Q: Which surface of sporulation initiation phosphotransferase B does this minibinder cover?

Target sequence: MKNQLDVIQALRQSRHDWLNIMQLIKGNLALKRYDRIEEIIEQVTQQSICESKISEIQASSVAYFLLTYNWFSNKMKLEIDVAGEVFSLEKEEVRLLRLCEEITEKLTNDCTIENENNLLITFLFTDYDCEVTFDFQGTLTKKEDWHSFLKQWESTVKLVELNERECVLTASFPRN

Starting binder: QDEELKKFVDAHMKQADDTAEFVEENKDVLPKDVGDAIVSYKKKIWELFKRVLRENGLGHFLKN

Predicted structure:
């Protein structure tokens, strides 16, 4: 449960985000840059499609966490991509939520605010499983050992890349 | 804190109206599918925001 001050900050952030989108659209319209407006809208539309697909995984706590993350975070921007034919992850909801929460918290604690930090979470639905990829790009400090942190996840999560600017993890959640 | 929260809720509701007005005022130069996408996306953001209020025990701010 978020306290009232946290909700006020989320309100402010969400309002600012929309204002920025609209100012970009208005500015490009005044300059008659219709191709730029179409690019902005295509990005917004693609995000809306991904949001709808995430809502279909029957894991509403995960959808809620992911879709509201950027309103409560100021150190890292989250993006979501969804590919393949979505199936239910209801049986995996608690484990998937815990993974998303722990990875985003770890990255937020390890990244620096001096640089832009971005996390792309990709859900790839295959015939066998949903592969979830956490692809961080930004600047990381070396305050904690990622191998030790991920030990509790060793049967589910693979560390693919880790350096000062990049962290890539993959996880697999069975189809069922 | 209640007054500040109410002001931001009201501001979000006004944003939806302002967005629809902007699209209508520029319908001659915005392709229809682009204008529809702008309005539709803002409505989805507002619905998600209303859920944030409800999930955090603040849904009573939506009654007005």
């Amino acid at each position: 449960m978020k306290n009232q001050l946290d909700v006020i900050q989320a309100l402010r952030q969400s309002r600012h985000d929309w204002l920025n989108i609209m100012q970009l659209i208005k500015g490009n319209l005044a300059l008659k840059r219709y191709d730029r407006i179409e690019e902005i809208i295509e990005q917004v539309t693609q995000q809306s499609i991904c949001e709808s697909k995430i809502s279909e995984i029957q894991a509403s706590s995960v959808a809620y966490f992911l879709l509201t993350y950027n309103w409560f975070s100021n150190k890292m921007k989250l993006e979501i991509d969804v590919a393949g034919e979505v199936f239910s992850l209801e049986k995996e909801e608690v484990r998937l939520l815990r993974l998303c929460e722990e990875i985003t918290e770890k990255l937020t604690n390890d990244c620096t605010i001096e640089n832009e930090n971005n996390l792309l979470i990709t859900f790839l639905f295959t015939d066998y499983d949903c592969e979830v990829t956490f692809d961080f790009q930004g600047t990381l400090t070396k305050k904690e050992d990622w191998h030790s942190f991920l030990k509790q996840w060793e049967s589910t999560v693979k560390l693919v890349e880790l350096n000062e600017r990049e962290c890539v993890l993959t996880a697999s959640f069975p189809r069922n | 804190q209640d007054e500040e929260l109410k002001k931001f809720v009201d501001a979000h509701m006004k944003q939806a109206d302002d967005t629809a007005e902007f699209v209508e005022e520029n319908k001659d130069v915005l392709p229809k599918d682009v204008g529809d996408a702008i309005v539709s996306y803002k409505k989805k953001i507002w619905e998600l925001f209303k859920r944030v209020l409800r999930e955090n025990g603040l849904g009573h701010f939506l009654k007005n």

A: A long, mostly helical face. The binder's first helix runs past target I8 and L11, the positively charged R12 and R15, and W18, ending at a patch formed by M22, I25, K26 and L29. Its second helix returns over target I41, V44 and S48 to the aromatic Y64 and W71. All structures and binding outcomes here are computed predictions, not measurements.

Q: Is the binder mutation Q1M predicted to strengthen or weaken binding?

A: It is predicted to weaken it, so the starting design remains the current lead. Binder Q1 has a backbone hydrogen bond with target Q4. Methionine has the same backbone, and the mutant cannot be placed reliably on the target, so the contacts leave the decline unexplained.

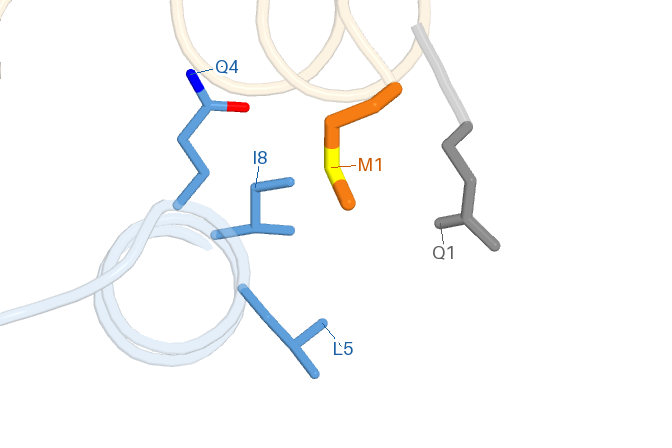
Binder Q1M beside target Q4, L5 and I8, with the old side chain gray, the new one orange and target residues blue. Dashes in these pictures mark polar contacts in a single prediction; the description keeps to bonds found in a majority of the models.

Q: Hypothetically, would T19A with V29K make binding worse or better?

A: Worse, by prediction, and neither is kept. Binder T19 lies against target W18 and hydrogen-bonds to it, while binder V29 touches target L29. Alanine lacks the hydroxyl, and lysine brings charge to a nonpolar contact. Either could matter, but the mutant's position is uncertain.

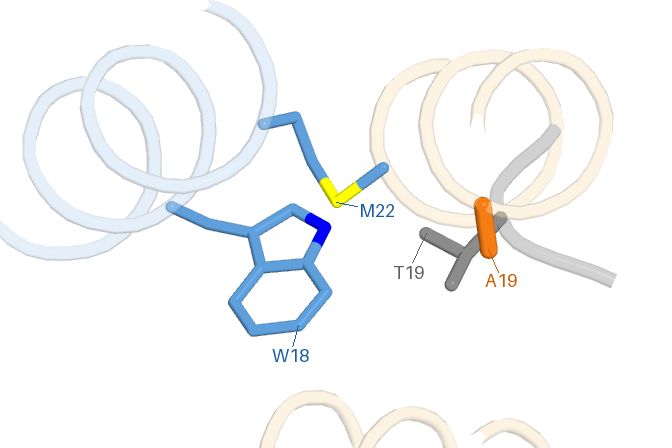
T19A near target W18 and M22, with the mutant overlaid on the earlier design's pose.

Q: Describe how the F8E mutant binds compared with the current lead.

A: It is predicted to bind far more tightly and becomes the current lead. In the first helix, binder F8 rests on target I8, L11 and R12. Glutamate still touches target L11 and R12 and adds salt bridges to R12 and R15. A negative charge probably suits these arginines better than an aromatic ring does. Farther away, binder R51 gains a hydrogen bond to target S60, and binder V52 reaches target F72.

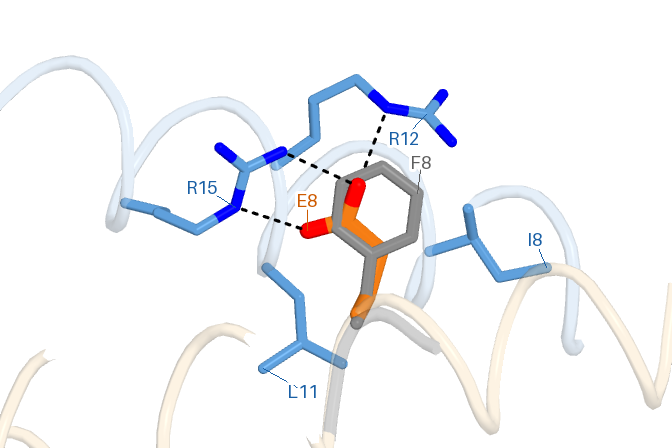
F8E with target I8, L11, R12 and R15.

Q: Is I45N predicted to strengthen or weaken binding?

A: Neither; predicted binding stays about the same, and the current lead stands. In the second helix, binder I45 contacts target W18 and W71, whereas asparagine hydrogen-bonds to target S14. Binder F49 also leaves target A10. The polar bond may roughly offset the lost packing.

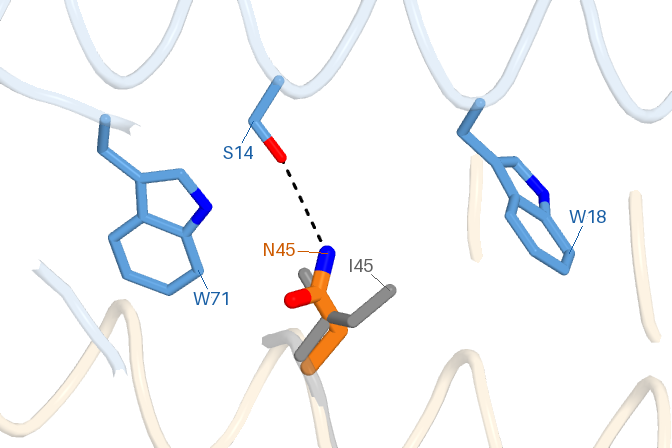
I45N with target S14, W18 and W71.

Q: Would F22L with V29I make this a worse or better binder?

A: Far worse in the prediction, so both are dropped. Binder F22 spans target M22, I25, K26 and L29, but leucine reaches only M22 and K26. Isoleucine in the binder's loop keeps target L29 and adds Y34. Other contacts disappear, including the hydrogen bond from binder K44 to target S48. Poorer coverage of the patch is a plausible cause, though the mutations are not separated.

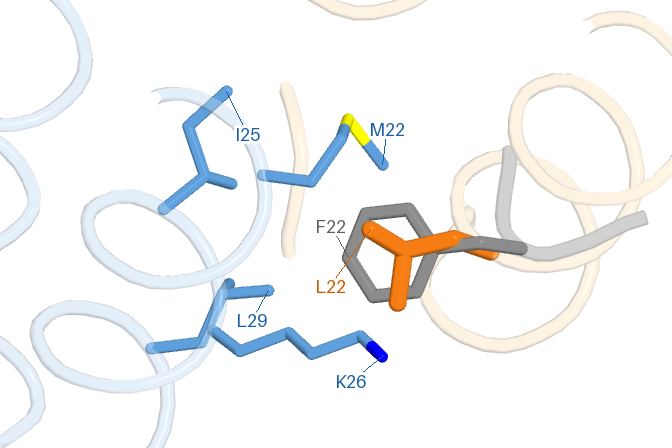
F22L with target M22, I25, K26 and L29.

Q: How does Q1L bind compared with the current lead?

A: It is expected to bind about equally well and is not adopted. Leucine preserves the backbone hydrogen bond to target Q4 and the contacts with Q4 and I8, and it adds target L5. Binder R51 loses its hydrogen bond to target S60. Why leucine is tolerated here when methionine is not remains unclear.

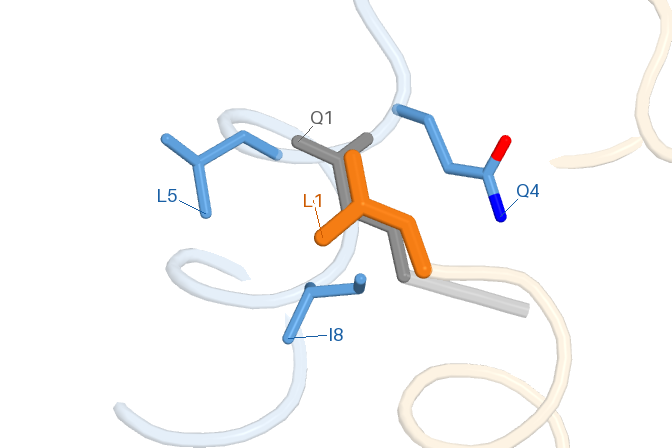
Q1L with target Q4, L5 and I8.

Q: Is D2E with L48V predicted to strengthen or weaken binding?

A: It is predicted to weaken it greatly, and neither carries forward. Binder D2 hydrogen-bonds to target Q4, which the longer glutamate only grazes. Binder L48 sits against target L67, T68 and W71, while the shorter valine retains just W71. Hydrogen bonds from binder Q1, K44 and R51 also go. A mismatch in side-chain length at either site may be responsible.

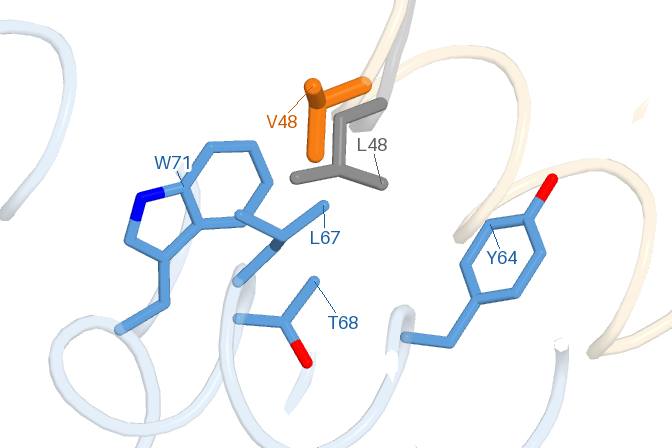
L48V with target Y64, L67, T68 and W71.

Q: Hypothetically, would Y41I with F49Y be worse or better?

A: Predicted binding is worse, so the current lead stays. Isoleucine at binder position 41 keeps target W18 and V44 but trades S48 for T45. Binder F49 touches target A10, L11, S14 and W71, whereas tyrosine touches only W71. Among other gains and losses, binder K44 stops hydrogen-bonding to target S48. Losing that serine or accommodating the new hydroxyl could each be costly.

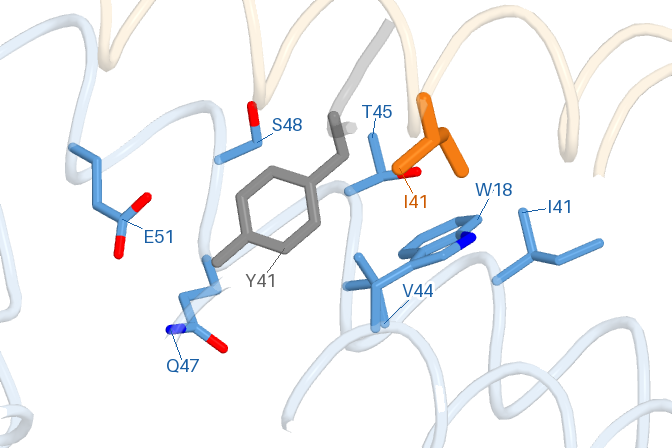
Binder Y41I with target residues including W18, V44, T45 and S48.

Q: Describe how Y41E with I45N binds relative to the current lead.

A: It is modelled as binding more tightly, and both mutations enter the current lead. Glutamate keeps the tyrosine's contacts with target W18 and V44 and now hydrogen-bonds to S48. Asparagine again exchanges target W18 and W71 for a hydrogen bond to S14, while binder V52 and L53 gain target L11. Polar partners seem to suit these serines. Since I45N alone changes little, the gain appears to need Y41E, either by itself or in combination.

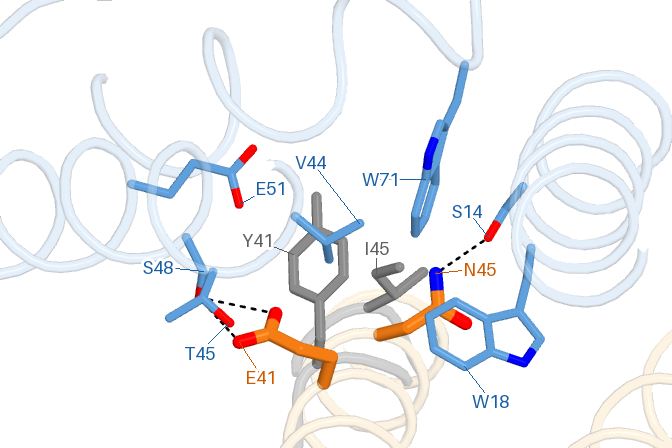
Y41E and I45N with target residues including S14, W18, V44, S48 and W71.

Q: Is A11L predicted to strengthen or weaken binding?

A: Neither; predicted binding is about level, and alanine stays. Both side chains lean on target R15 from the first helix, so the extra bulk finds no new partner.

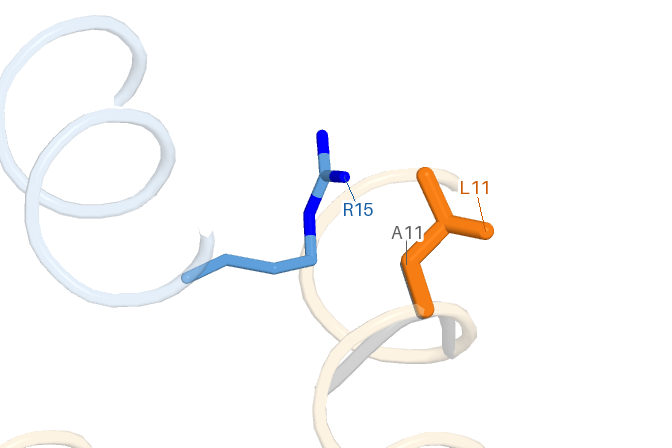
A11L beside target R15.

Q: Would L30A with L53F make binding worse or better?

A: Much worse, as computed, and both leucines stay. Binder L30, in the loop, contacts target I37, and binder L53, in the second helix, contacts target L11. Alanine might leave a gap and phenylalanine might crowd its neighbors, but there is no dependable arrangement of the mutant complex to show either.

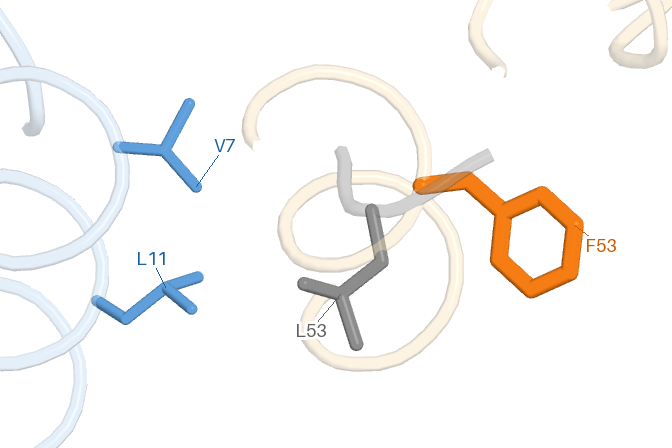
L53F near target V7 and L11, with the mutant overlaid on the earlier design's pose.

Q: How does H12M with F22Y compare with the current lead?

A: It is predicted to bind far more weakly and is set aside. Binder H12 touches target L11, S14 and R15 and hydrogen-bonds to the L11 backbone, a bond methionine cannot donate. Tyrosine adds a hydroxyl where binder F22 covers a largely nonpolar patch. The mutant's placement is unresolved, so both explanations are tentative.

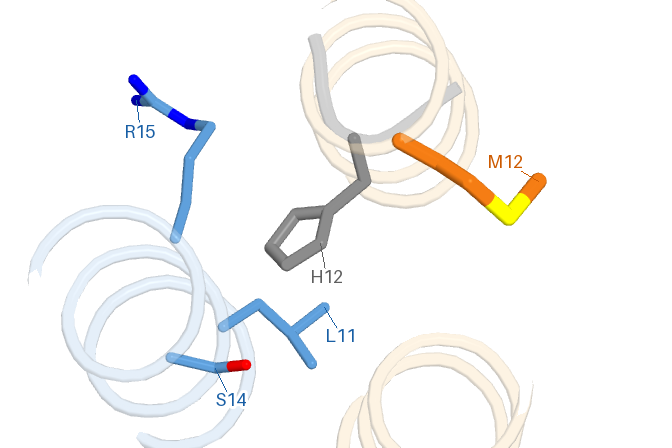
H12M near target L11, S14 and R15, with the mutant overlaid on the earlier design's pose.

Q: Is H12S with F49A predicted to strengthen or weaken binding?

A: It is predicted to strengthen it, and this mutant becomes the current lead. Serine gives up target L11 and S14 but stays against R15 and hydrogen-bonds to it. At binder position 49, phenylalanine's contact with target L11 gives way to alanine's with W71. Binder E8 gains target I8 and a backbone hydrogen bond with R15, although binder V52 and L53 lose target L11. Smaller side chains may let the helices settle more favorably, but neither mutation can be credited alone.

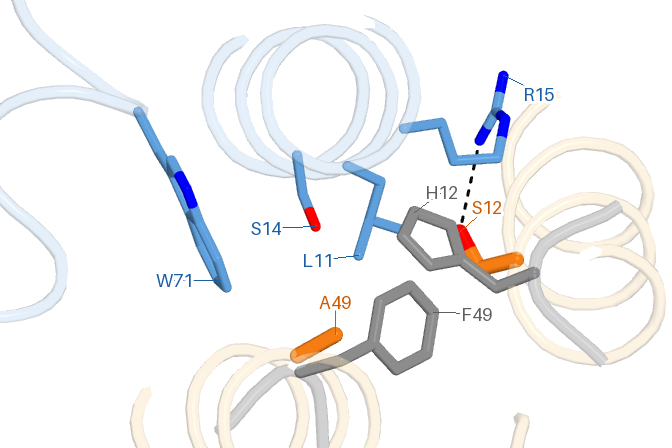
H12S and F49A with target L11, S14, R15 and W71.

Q: Hypothetically, would D2N with I38R be worse or better?

A: Far worse for predicted binding, so neither is retained. Asparagine removes the charge from binder D2, the hydrogen-bond partner of target Q4. Binder I38 nestles among target W18, M22, I25 and I41, where a long, charged arginine probably fits poorly. That is an inference, since the mutations come together and yield no trustworthy complex.

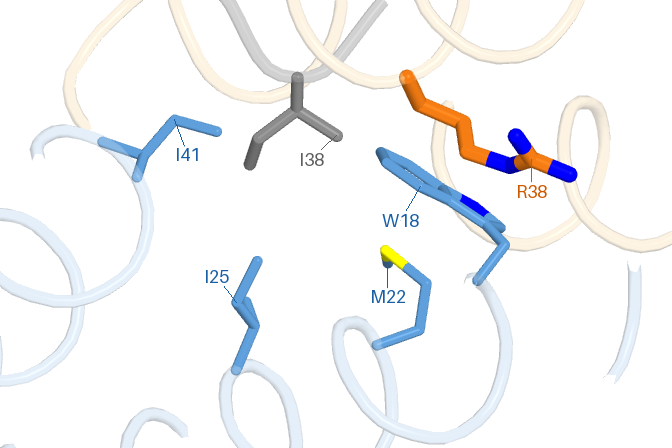
I38R near target W18, M22, I25 and I41, with the mutant overlaid on the earlier design's pose.

Q: Describe how E8R with A49I binds compared with the current lead.

A: It is expected to bind much more weakly, leaving the current lead in place. Arginine puts a positive charge where binder E8 pairs with target R12 and R15, making repulsion likely. Isoleucine also adds bulk where binder A49 meets target W71. The mutant has no clear placement, and either change could contribute.

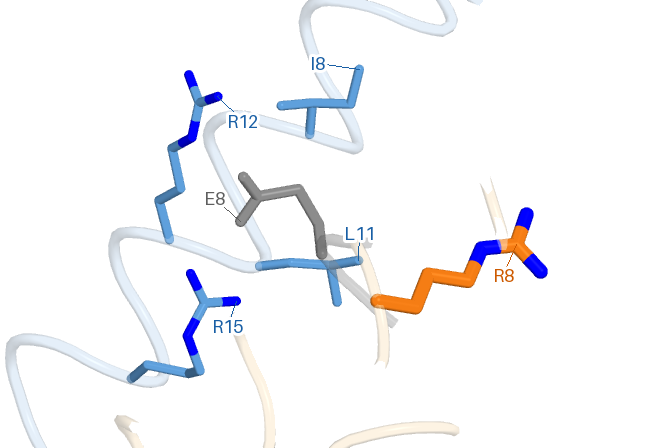
E8R near target I8, L11, R12 and R15, with the mutant overlaid on the earlier design's pose.

Q: Is F22P with L30F predicted to strengthen or weaken binding?

A: It is predicted to weaken it sharply, and both are discarded. Proline removes the ring covering target M22, I25, K26 and L29 and may disrupt the binder's first helix. Phenylalanine enlarges the loop residue facing target I37. The new contacts are too uncertain to describe.

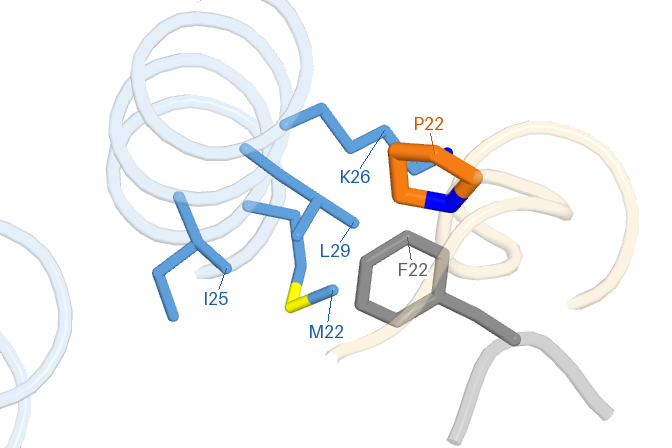
F22P near target M22, I25, K26 and L29, with the mutant overlaid on the earlier design's pose.

Q: Would E55Q make binding worse or better?

A: Neither, according to the prediction, so glutamate stays. Both side chains lie against target Y64 near the end of the second helix, suggesting that this contact does not need a charge. Binder I38 loses target M22 with little apparent effect.

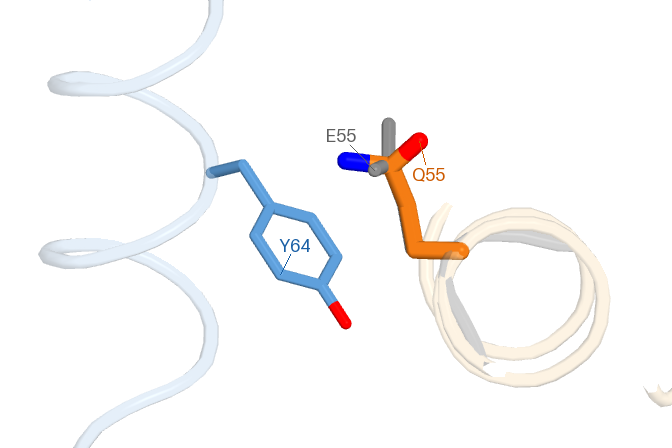
E55Q beside target Y64.

Q: Which design comes out best overall?

A: The one carrying F8E, H12S, Y41E, I45N and F49A. It is predicted to bind far better than the start, with a confidently modelled interface.

Its sequence: QDEELKKEVDASMKQADDTAEFVEENKDVLPKDVGDAIVSEKKKNWELAKRVLRENGLGHFLKN

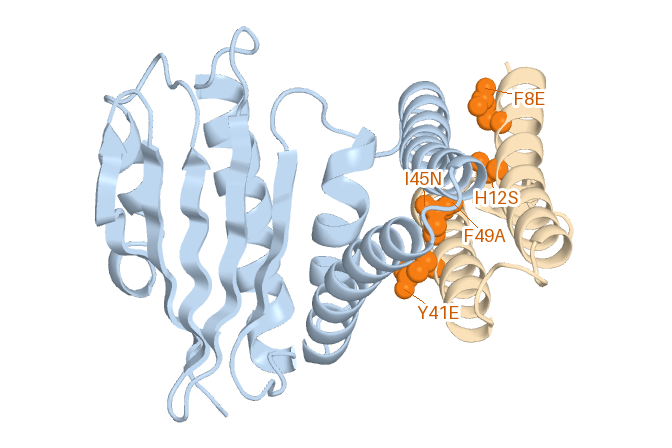
The whole final complex, with the target pale blue, the binder pale orange and side chains that differ from the start as orange spheres.

Q: What does this target want from a binder?

A: Most clearly, the predictions favor glutamate at binder position 8, facing target R12 and R15. They also favor polar binder E41 and N45 together, opposite target S48 and S14, and small binder S12 and A49 together, beside target R15 and W71. Nonpolar contact comes from binder F22 on the patch around target I25, binder L30 on target I37, binder I38 beside target W18, and binder L48 and V52 around target W71. Binder positions 11 and 55 tolerate the alternatives tried.

The predictions disfavor methionine at binder position 1. Less certainly, because the evidence comes from paired mutations, they argue against positive charge at binder positions 8 and 38, replacing binder F22, or shortening binder T19, L30 or L48.